Researcher: This site on the acyl dehydratase from Actinoplanes regularis offers a strand edge with backbone groups to pair, beside helices mixing oily and polar side chains. A minibinder has to satisfy both.

The target sequence is MYQREWTIDQPDMIAYAGATWDWHKLHYDADYLAERGLRKPVVDGQVFGAYLAIALREWFPSSSISELSFRFKNLVFAGETIRCVGSVTASSDEIVELDLRVEVVADGRTAVAPASATLRLP

The starting binder is GPRVEEELPYGVTVAVFKDGTITIRRFDDNIVLVNVDHETGEVTVVIIAGDEVSIHRFRYDPNN

Co-folded model of the target and the binder:
């Protein structure tokens, strides 16, 4: 069982928005959020692919990622801590397969599931 | 099948499915960021391969 946590703050969210040019007001605009009854900006659901990839490389530093698949499920808000969780489902001399998920630490809700990866070993 | 599957430089393949699943193949040692606008069907992929940064955009029909 592999785990890695991050707290996602607005600077991280701004970096992602700049890199992908996704400036949807839900991610940053206080008036837009207030009109919808939200107190905190919403983290872009696709960013979790990047967090999962970083976690995989930390857990298996000499491998390469041949496939990563993930499905965004529930909102995460600025200031929340996520936990990437990985379990090996198959392994050989050449390949490791994992089931993955992303959880929100404070209340245990699932941000990303299902998710999976295939790694190629050196 | 996927709503869209695009072959990109460095051998990267990105697929977006109707249920919202995103699959990235041949991620390898690259940094790959994927953003999907589900209302317009626009997909943005940023690939960082060593010192090179490239941005790729493609679109699917969100009503299909």
């Amino acid at each position: 069982m592999y785990q890695r946590e991050w707290t996602i703050d607005q600077p991280d969210m701004i970096a992602y928005a700049g890199a992908t040019w996704d400036w949807h007001k839900l991610h940053y605009d206080a008036d837009y959020l207030a009109e919808r009854g939200l107190r905190k900006p919403v983290v872009d659901g696709q960013v979790f692919g990047a967090y999962l990839a970083i976690a995989l490389r930390e857990w298996f530093p000499s491998s390469s990622i041949s496939e990563l698949s993930f499905r965004f499920k529930n909102l995460v808000f600025a200031g929340e801590t996520i936990r990437c969780v990985g379990s090996v489902t198959a392994s050989s001399d050449e390949i490791v397969e994992l089931d993955l998920r992303v959880e929100v630490v404070a209340d245990g809700r699932t941000a990303v599931a299902p998710a999976s990866a295939t790694l190629r070993l050196p | 099948g996927p709503r869209v599957e695009e072959e990109l430089p460095y051998g990267v393949t990105v697929a977006v499915f109707k249920d919202g699943t995103i699959t990235i193949r041949r991620f390898d040692d690259n940094i790959v960021l994927v953003n999907v606008d589900h209302e317009t069907g626009e997909v943005t992929v940023v690939i960082i391969a060593g010192d090179e940064v490239s941005i790729h955009r493609f679109r699917y029909d969100p009503n299909n």

How do they meet?

Modeller: All structures and binding outcomes here are computed, not measured. The binder's third strand and following loop pair with the target's strand from Ile65 to Phe70, while its fourth strand faces the helices bearing target Tyr16 and Gln46.

Researcher: Gain, loss or no change from V34F with V46I?

Modeller: A predicted loss, so the start remains the running best. Originally, binder Val34 bonds through its backbone to target Tyr16, and binder Val46 rests against target Thr20. Enlarging these strand residues may crowd the interface, but the mutant has no reliable modelled placement to show how.

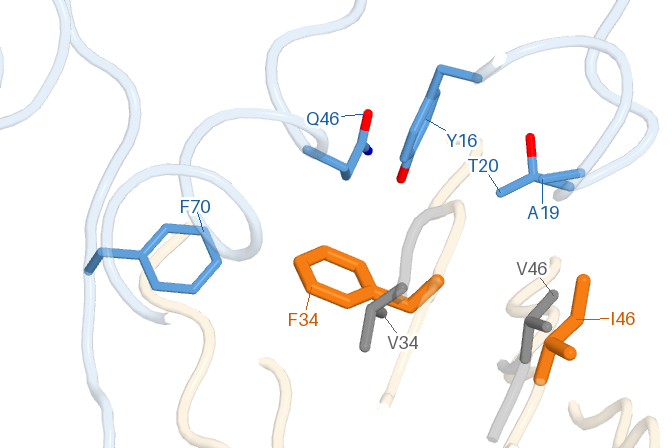
V34F and V46I near target Tyr16, Thr20 and Gln46, with old side chains gray, new ones orange and target residues blue. The close-ups each come from a single predicted structure, whose polar contacts are dashed; only those that persist from model to model count as bonds in the text.

Researcher: Does D29H disrupt the binder's association with the target?

Modeller: No, predicted association improves greatly, making this candidate the running best. In the binder's loop, Asp29 only grazes the target. His29 hydrogen-bonds to the backbone of target Ser63 and lies against Ser64. Its ring probably suits this polar patch by combining a flat surface with hydrogen-bonding nitrogens.

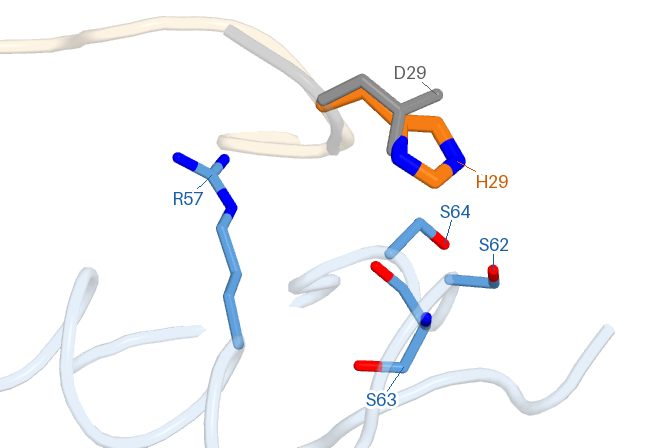
D29H beside target Arg57, Ser63 and Ser64.

Researcher: What is your best estimate for V34I with I55R: stronger, weaker or preserved binding?

Modeller: Stronger, by this estimate, and both carry forward. Binder Ile34 keeps the backbone bond to target Tyr16 and adds contact with Gln46. On the binder's sixth strand, Ile55 makes no lasting contact, whereas the longer Arg55 hydrogen-bonds to target Ala19's backbone. This candidate cannot separate their contributions.

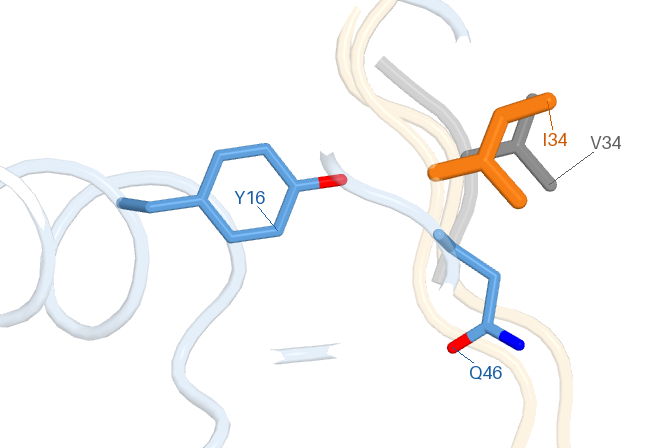
V34I beside target Tyr16 and Gln46.

Researcher: Gain, loss or no change from T23F?

Modeller: A large predicted loss, so it is dropped. Binder Thr23, in the pairing strand, touches target Glu67 and Ser69 and hydrogen-bonds to the latter. Phenylalanine has no hydroxyl and keeps only the Glu67 contact. Binder His29 also loses its bond to target Ser63, suggesting that the bulky ring disturbs the wider fit.

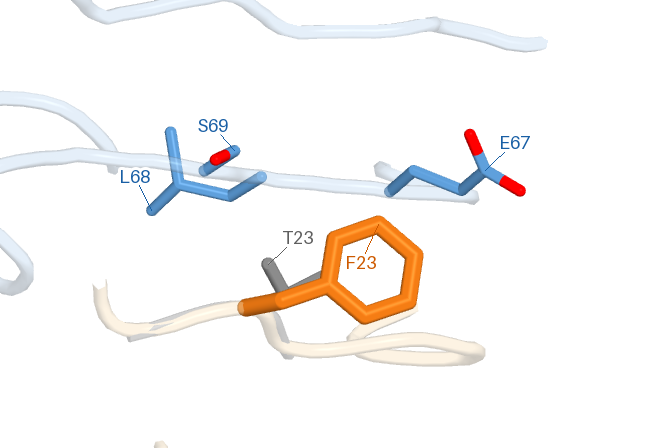
T23F opposite target Glu67, Leu68 and Ser69.

Researcher: Does F27L disrupt association?

Modeller: No, predicted association improves, giving a new running best. Binder Leu27 retains the backbone bond to target Ile65 and contact with Ile65 and Leu68, but gives up phenylalanine's contacts with Ala53 and Arg57. Lost contacts don't explain a gain; perhaps the smaller hydrophobic group fits with less strain.

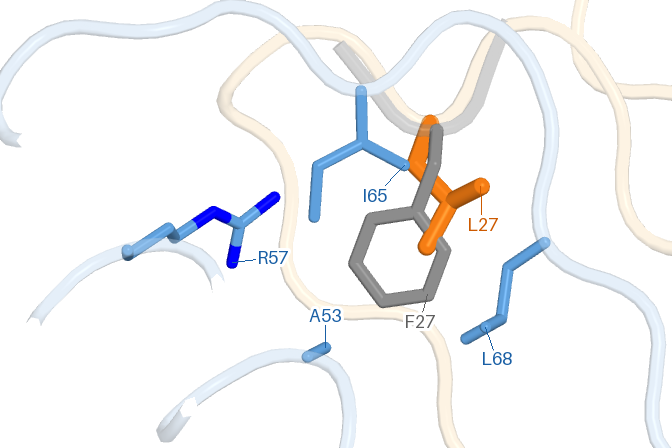
F27L among target Ala53, Arg57, Ile65 and Leu68.

Researcher: Would you expect L33P to strengthen, weaken or preserve binding?

Modeller: Weaken it, by this estimate, so leucine stays. Both residues touch target Tyr16 from the binder's fourth strand, but binder Val36 loses its backbone bond to target Gln46. Proline has less reach and no backbone NH, either of which could matter here.

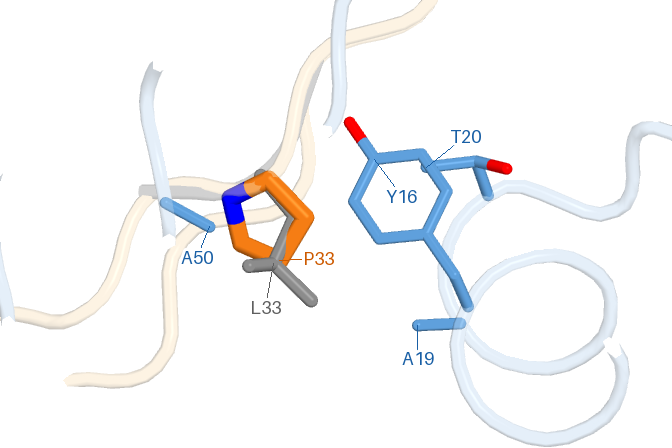
L33P near target Tyr16, Thr20 and Ala50.

Researcher: Gain, loss or no change from D19T with H38Q?

Modeller: Essentially no predicted change, and neither is kept. Binder Thr19 replaces aspartate's salt bridge to target Arg71 with a backbone hydrogen bond. Binder Gln38 loses histidine's faint contact with target Gln46. Both loop positions appear tolerant.

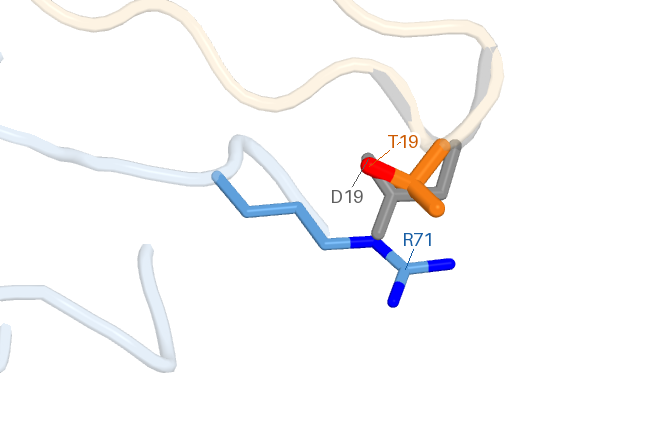
D19T beside target Arg71.

Researcher: Does the reversal I34V disrupt association?

Modeller: No, predicted association is about the same, and Ile34 stays. Binder Val34 keeps the backbone bond to target Tyr16 and loses the Gln46 contact, while binder Asn35 regains a hydrogen bond to target Asp22. This points to I55R as the likelier source of the earlier joint gain.

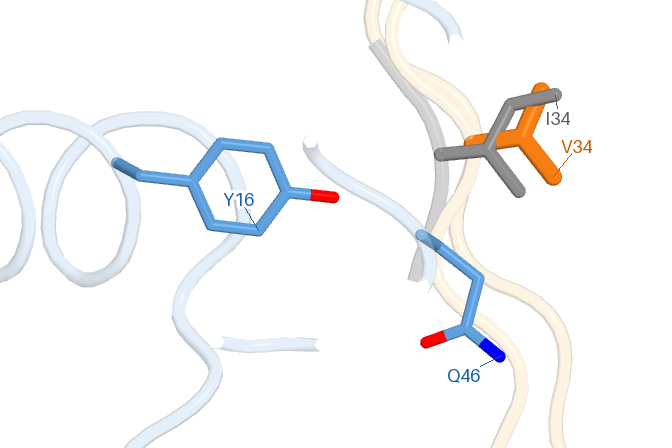
I34V beside target Tyr16 and Gln46.

Researcher: What is your estimate for G20T with T21Q?

Modeller: Predicted binding is preserved, and neither is adopted. The original residues, early in the binder's pairing strand, only skim the target. Thr20 now hydrogen-bonds to target Phe72's backbone, while Gln21 bonds to target Ser69 and touches Arg71. These bonds may merely replace bonds to water.

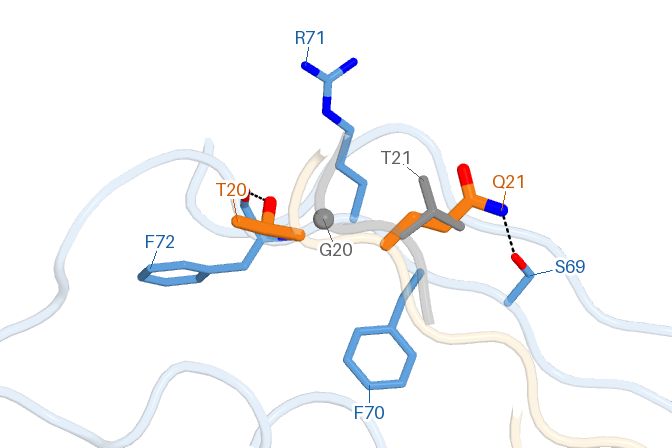
G20T and T21Q along target Ser69, Phe70, Arg71 and Phe72.

Researcher: Gain, loss or no change from R25I?

Modeller: A predicted loss, so arginine stays. From the pairing strand, binder Arg25 forms a salt bridge with target Glu67. Ile25 hardly reaches Ser66 or Glu67, and an oily side chain plausibly suits these polar neighbours poorly.

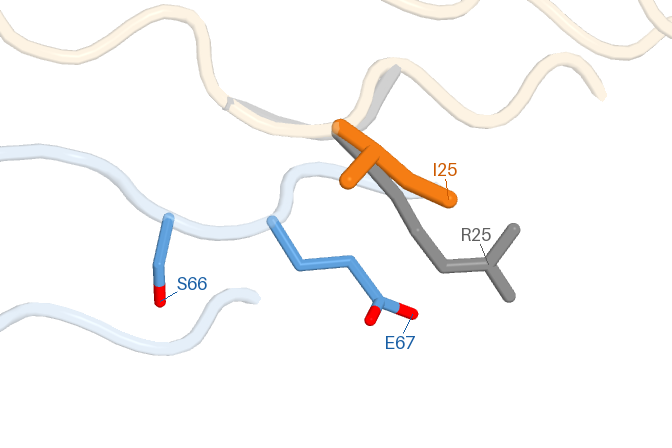
R25I opposite target Ser66 and Glu67.

Researcher: Does R25N with D28T disrupt association?

Modeller: No, predicted association is roughly unaffected, and the running best stands. Binder Asn25 also lacks the salt bridge. Binder Thr28 loses aspartate's hydrogen bond to target Ser64 but keeps backbone bonds to Arg57 and Ile65. Unless Thr28 compensates, polarity at binder position 25 may matter more than charge.

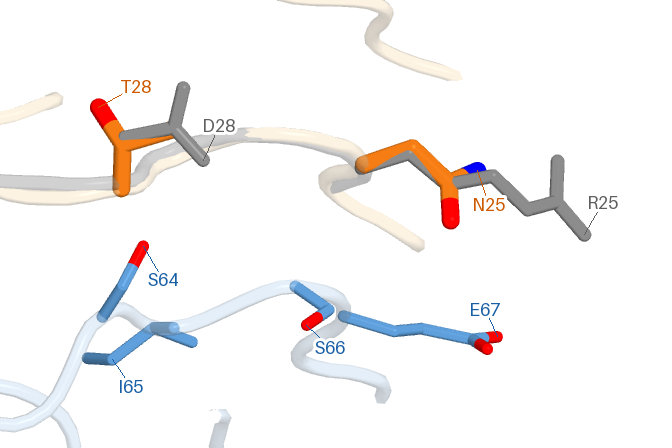
R25N and D28T along target Ser64, Ile65, Ser66 and Glu67.

Researcher: Would D19M strengthen, weaken or preserve binding?

Modeller: Preserve it, by this estimate, and it is not kept. Binder Met19 gives up the salt bridge but still touches target Arg71 and bonds to it through the backbone. Binder Val36 loses its bond to target Gln46 here too, so that loss alone is unlikely to explain a weaker candidate.

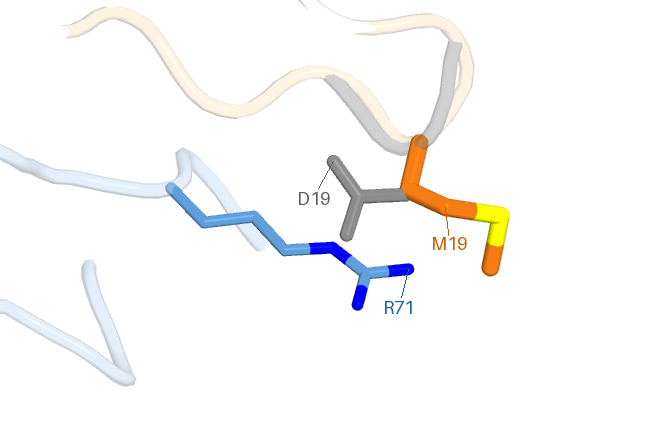
D19M beside target Arg71.

Researcher: Gain, loss or no change from T21W?

Modeller: Little predicted change, so threonine stays. Where binder Thr21 makes only glancing contact, tryptophan spreads across target Phe70, Arg71 and Pro114. Binder Asp19 loses its salt bridge to Arg71, however, and the rearrangement may offset the added surface.

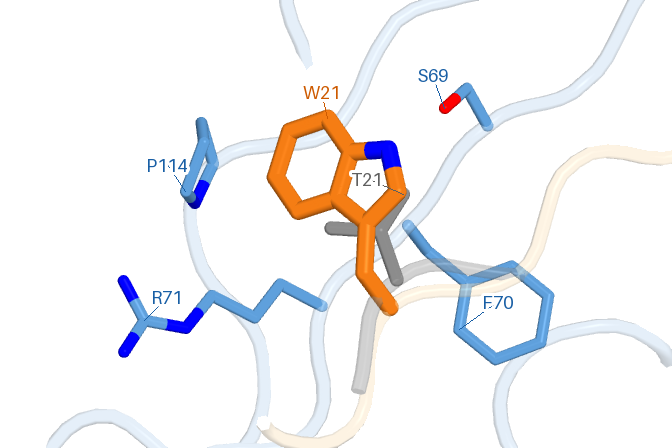
T21W near target Phe70, Arg71 and Pro114.

Researcher: Does T23S with L33V disrupt association?

Modeller: Yes, predicted association weakens, and both are dropped. Binder Ser23 keeps a hydroxyl yet loses threonine's bond to target Ser69, and binder Arg25 loses its salt bridge. Threonine's methyl may help position that hydroxyl. Binder Val33, though shorter, still touches target Tyr16. Either mutation could be responsible.

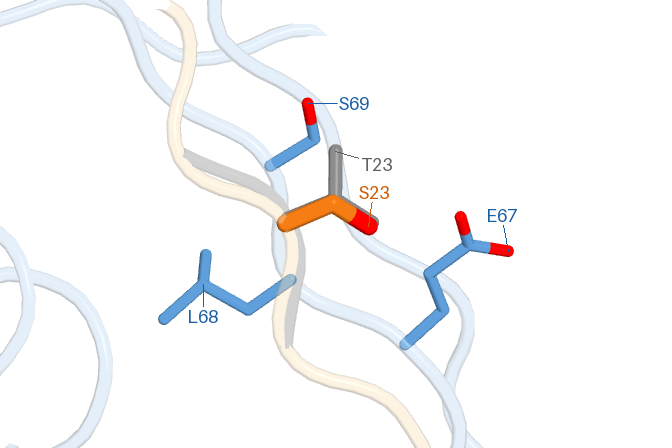
T23S opposite target Glu67, Leu68 and Ser69.

Researcher: What is your estimate for T21D with H38Y?

Modeller: Predicted binding is preserved, and neither carries forward. Binder Asp21 turns a marginal contact into a salt bridge with target Arg71, while binder Thr23 loses some contact with target Ser69. Binder Tyr38, like histidine, only brushes target Gln46. Pairing charges at this edge seems to offer little.

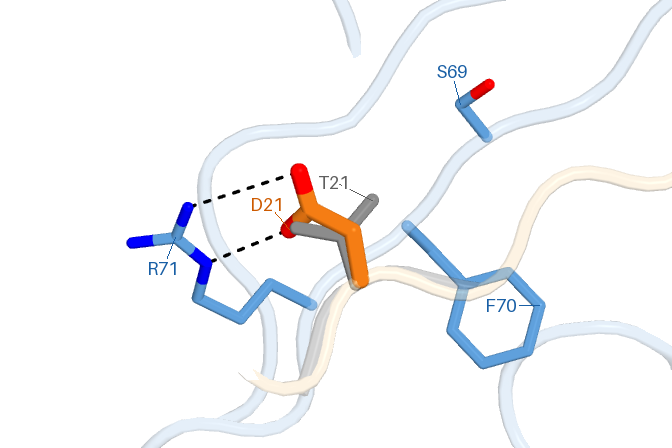
T21D near target Ser69, Phe70 and Arg71.

Researcher: Gain, loss or no change from G20D with R55K?

Modeller: No appreciable predicted change, so the running best holds. Binder Asp20, like glycine, scarcely meets target Phe70 and Arg71. Binder Lys55 stays positive but loses arginine's bond to target Ala19. Any benefit at position 55 may therefore come from charge or polarity more than from that bond.

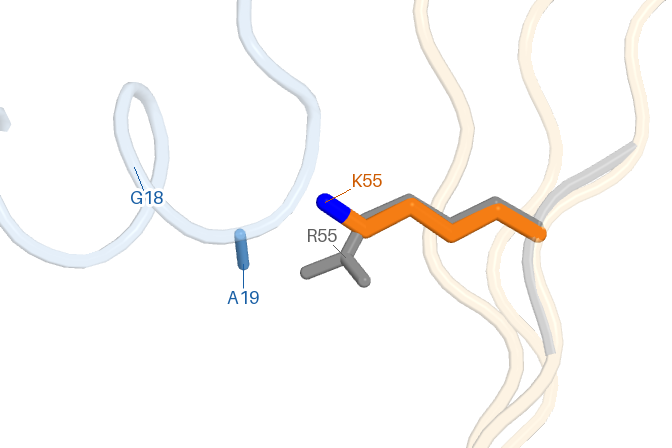
R55K near target Gly18 and Ala19.

Researcher: Does S54R disrupt association?

Modeller: No, predicted association is about level, and serine stays. Neither residue at this position on the binder's sixth strand makes lasting contact with the target, so the added charge has no evident partner.

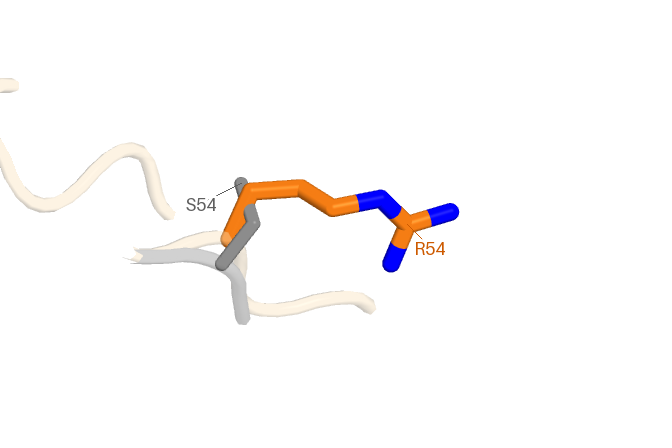
S54R, with no target residue close enough to draw.

Researcher: Would L33V alone strengthen, weaken or preserve binding?

Modeller: Weaken it, by this estimate, so it is dropped. Binder Val33 still touches target Tyr16, and binder Asn35 even gains hydrogen bonds to target Tyr16 and Asp22. The contacts don't clearly explain the loss, but since proline also fares worse, leucine's reach probably matters. L33V could thus account for the loss seen alongside T23S.

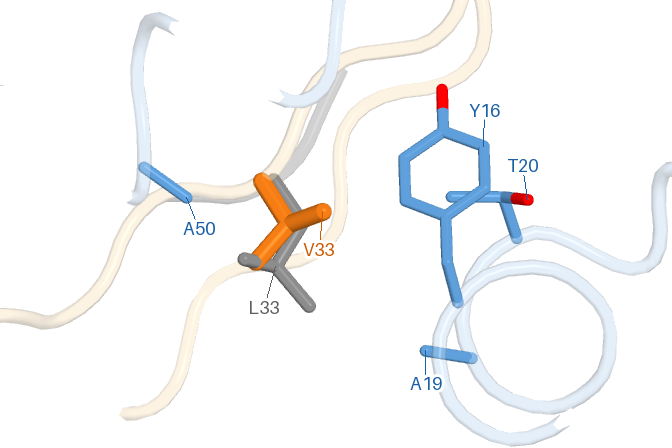
L33V near target Tyr16, Thr20 and Ala50.

Researcher: Gain, loss or no change from D28N?

Modeller: No real predicted change, and aspartate stays. In the binder's loop, Asn28 preserves the hydrogen bond to target Ser64 and the backbone bonds to Arg57 and Ile65. The negative charge appears dispensable.

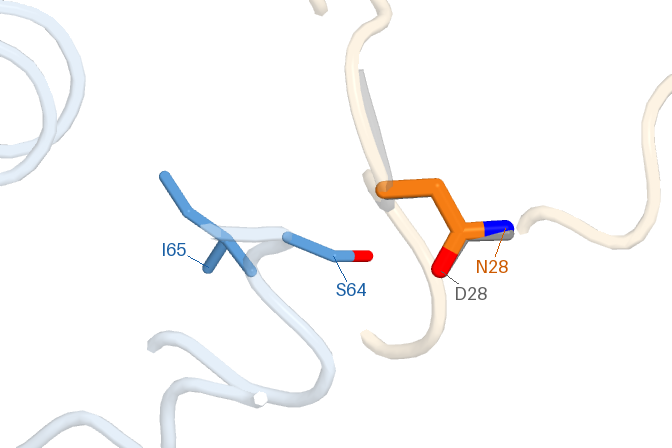
D28N beside target Ser64 and Ile65.

Researcher: Which design is best overall?

Modeller: The one carrying F27L, D29H, V34I and I55R, which has a confidently modelled interface and far better predicted binding than the start.

Its sequence is GPRVEEELPYGVTVAVFKDGTITIRRLDHNIVLINVDHETGEVTVVIIAGDEVSRHRFRYDPNN

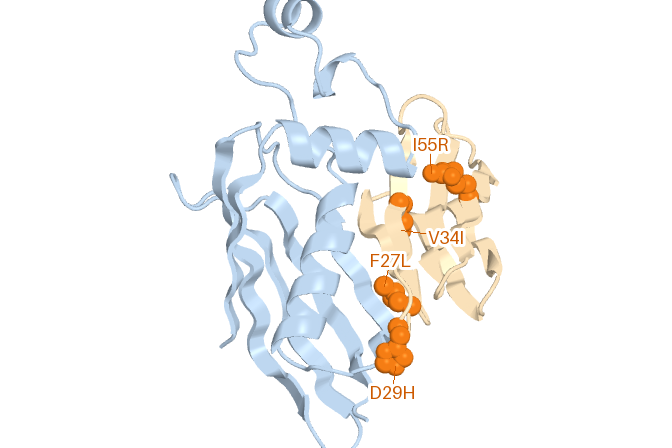
The final complex, with the target pale blue, the binder pale orange and side chains that differ from the start as orange spheres.

Researcher: What does this target want from a binder?

Modeller: The predictions favor backbone pairing from binder Ile22 through Asp28 along the target's strand edge. Within and just beyond that stretch, they favor threonine at 23 facing target Ser69, a polar side chain at 25 near target Glu67, leucine over phenylalanine at 27 against target Ile65 and Leu68, and especially histidine at 29 beside target Ser63 and Ser64.

On the helical side, they favor binder Leu33 against target Tyr16, valine or isoleucine at 34 and, less certainly, a long basic residue at 55. Binder positions 19 to 21, 28, 38 and 54 tolerate the substitutions tried, with no predicted reward for extra contacts.

The predictions argue against phenylalanine at binder position 23, isoleucine at 25, proline or valine at 33, and enlarging 34 and 46 together.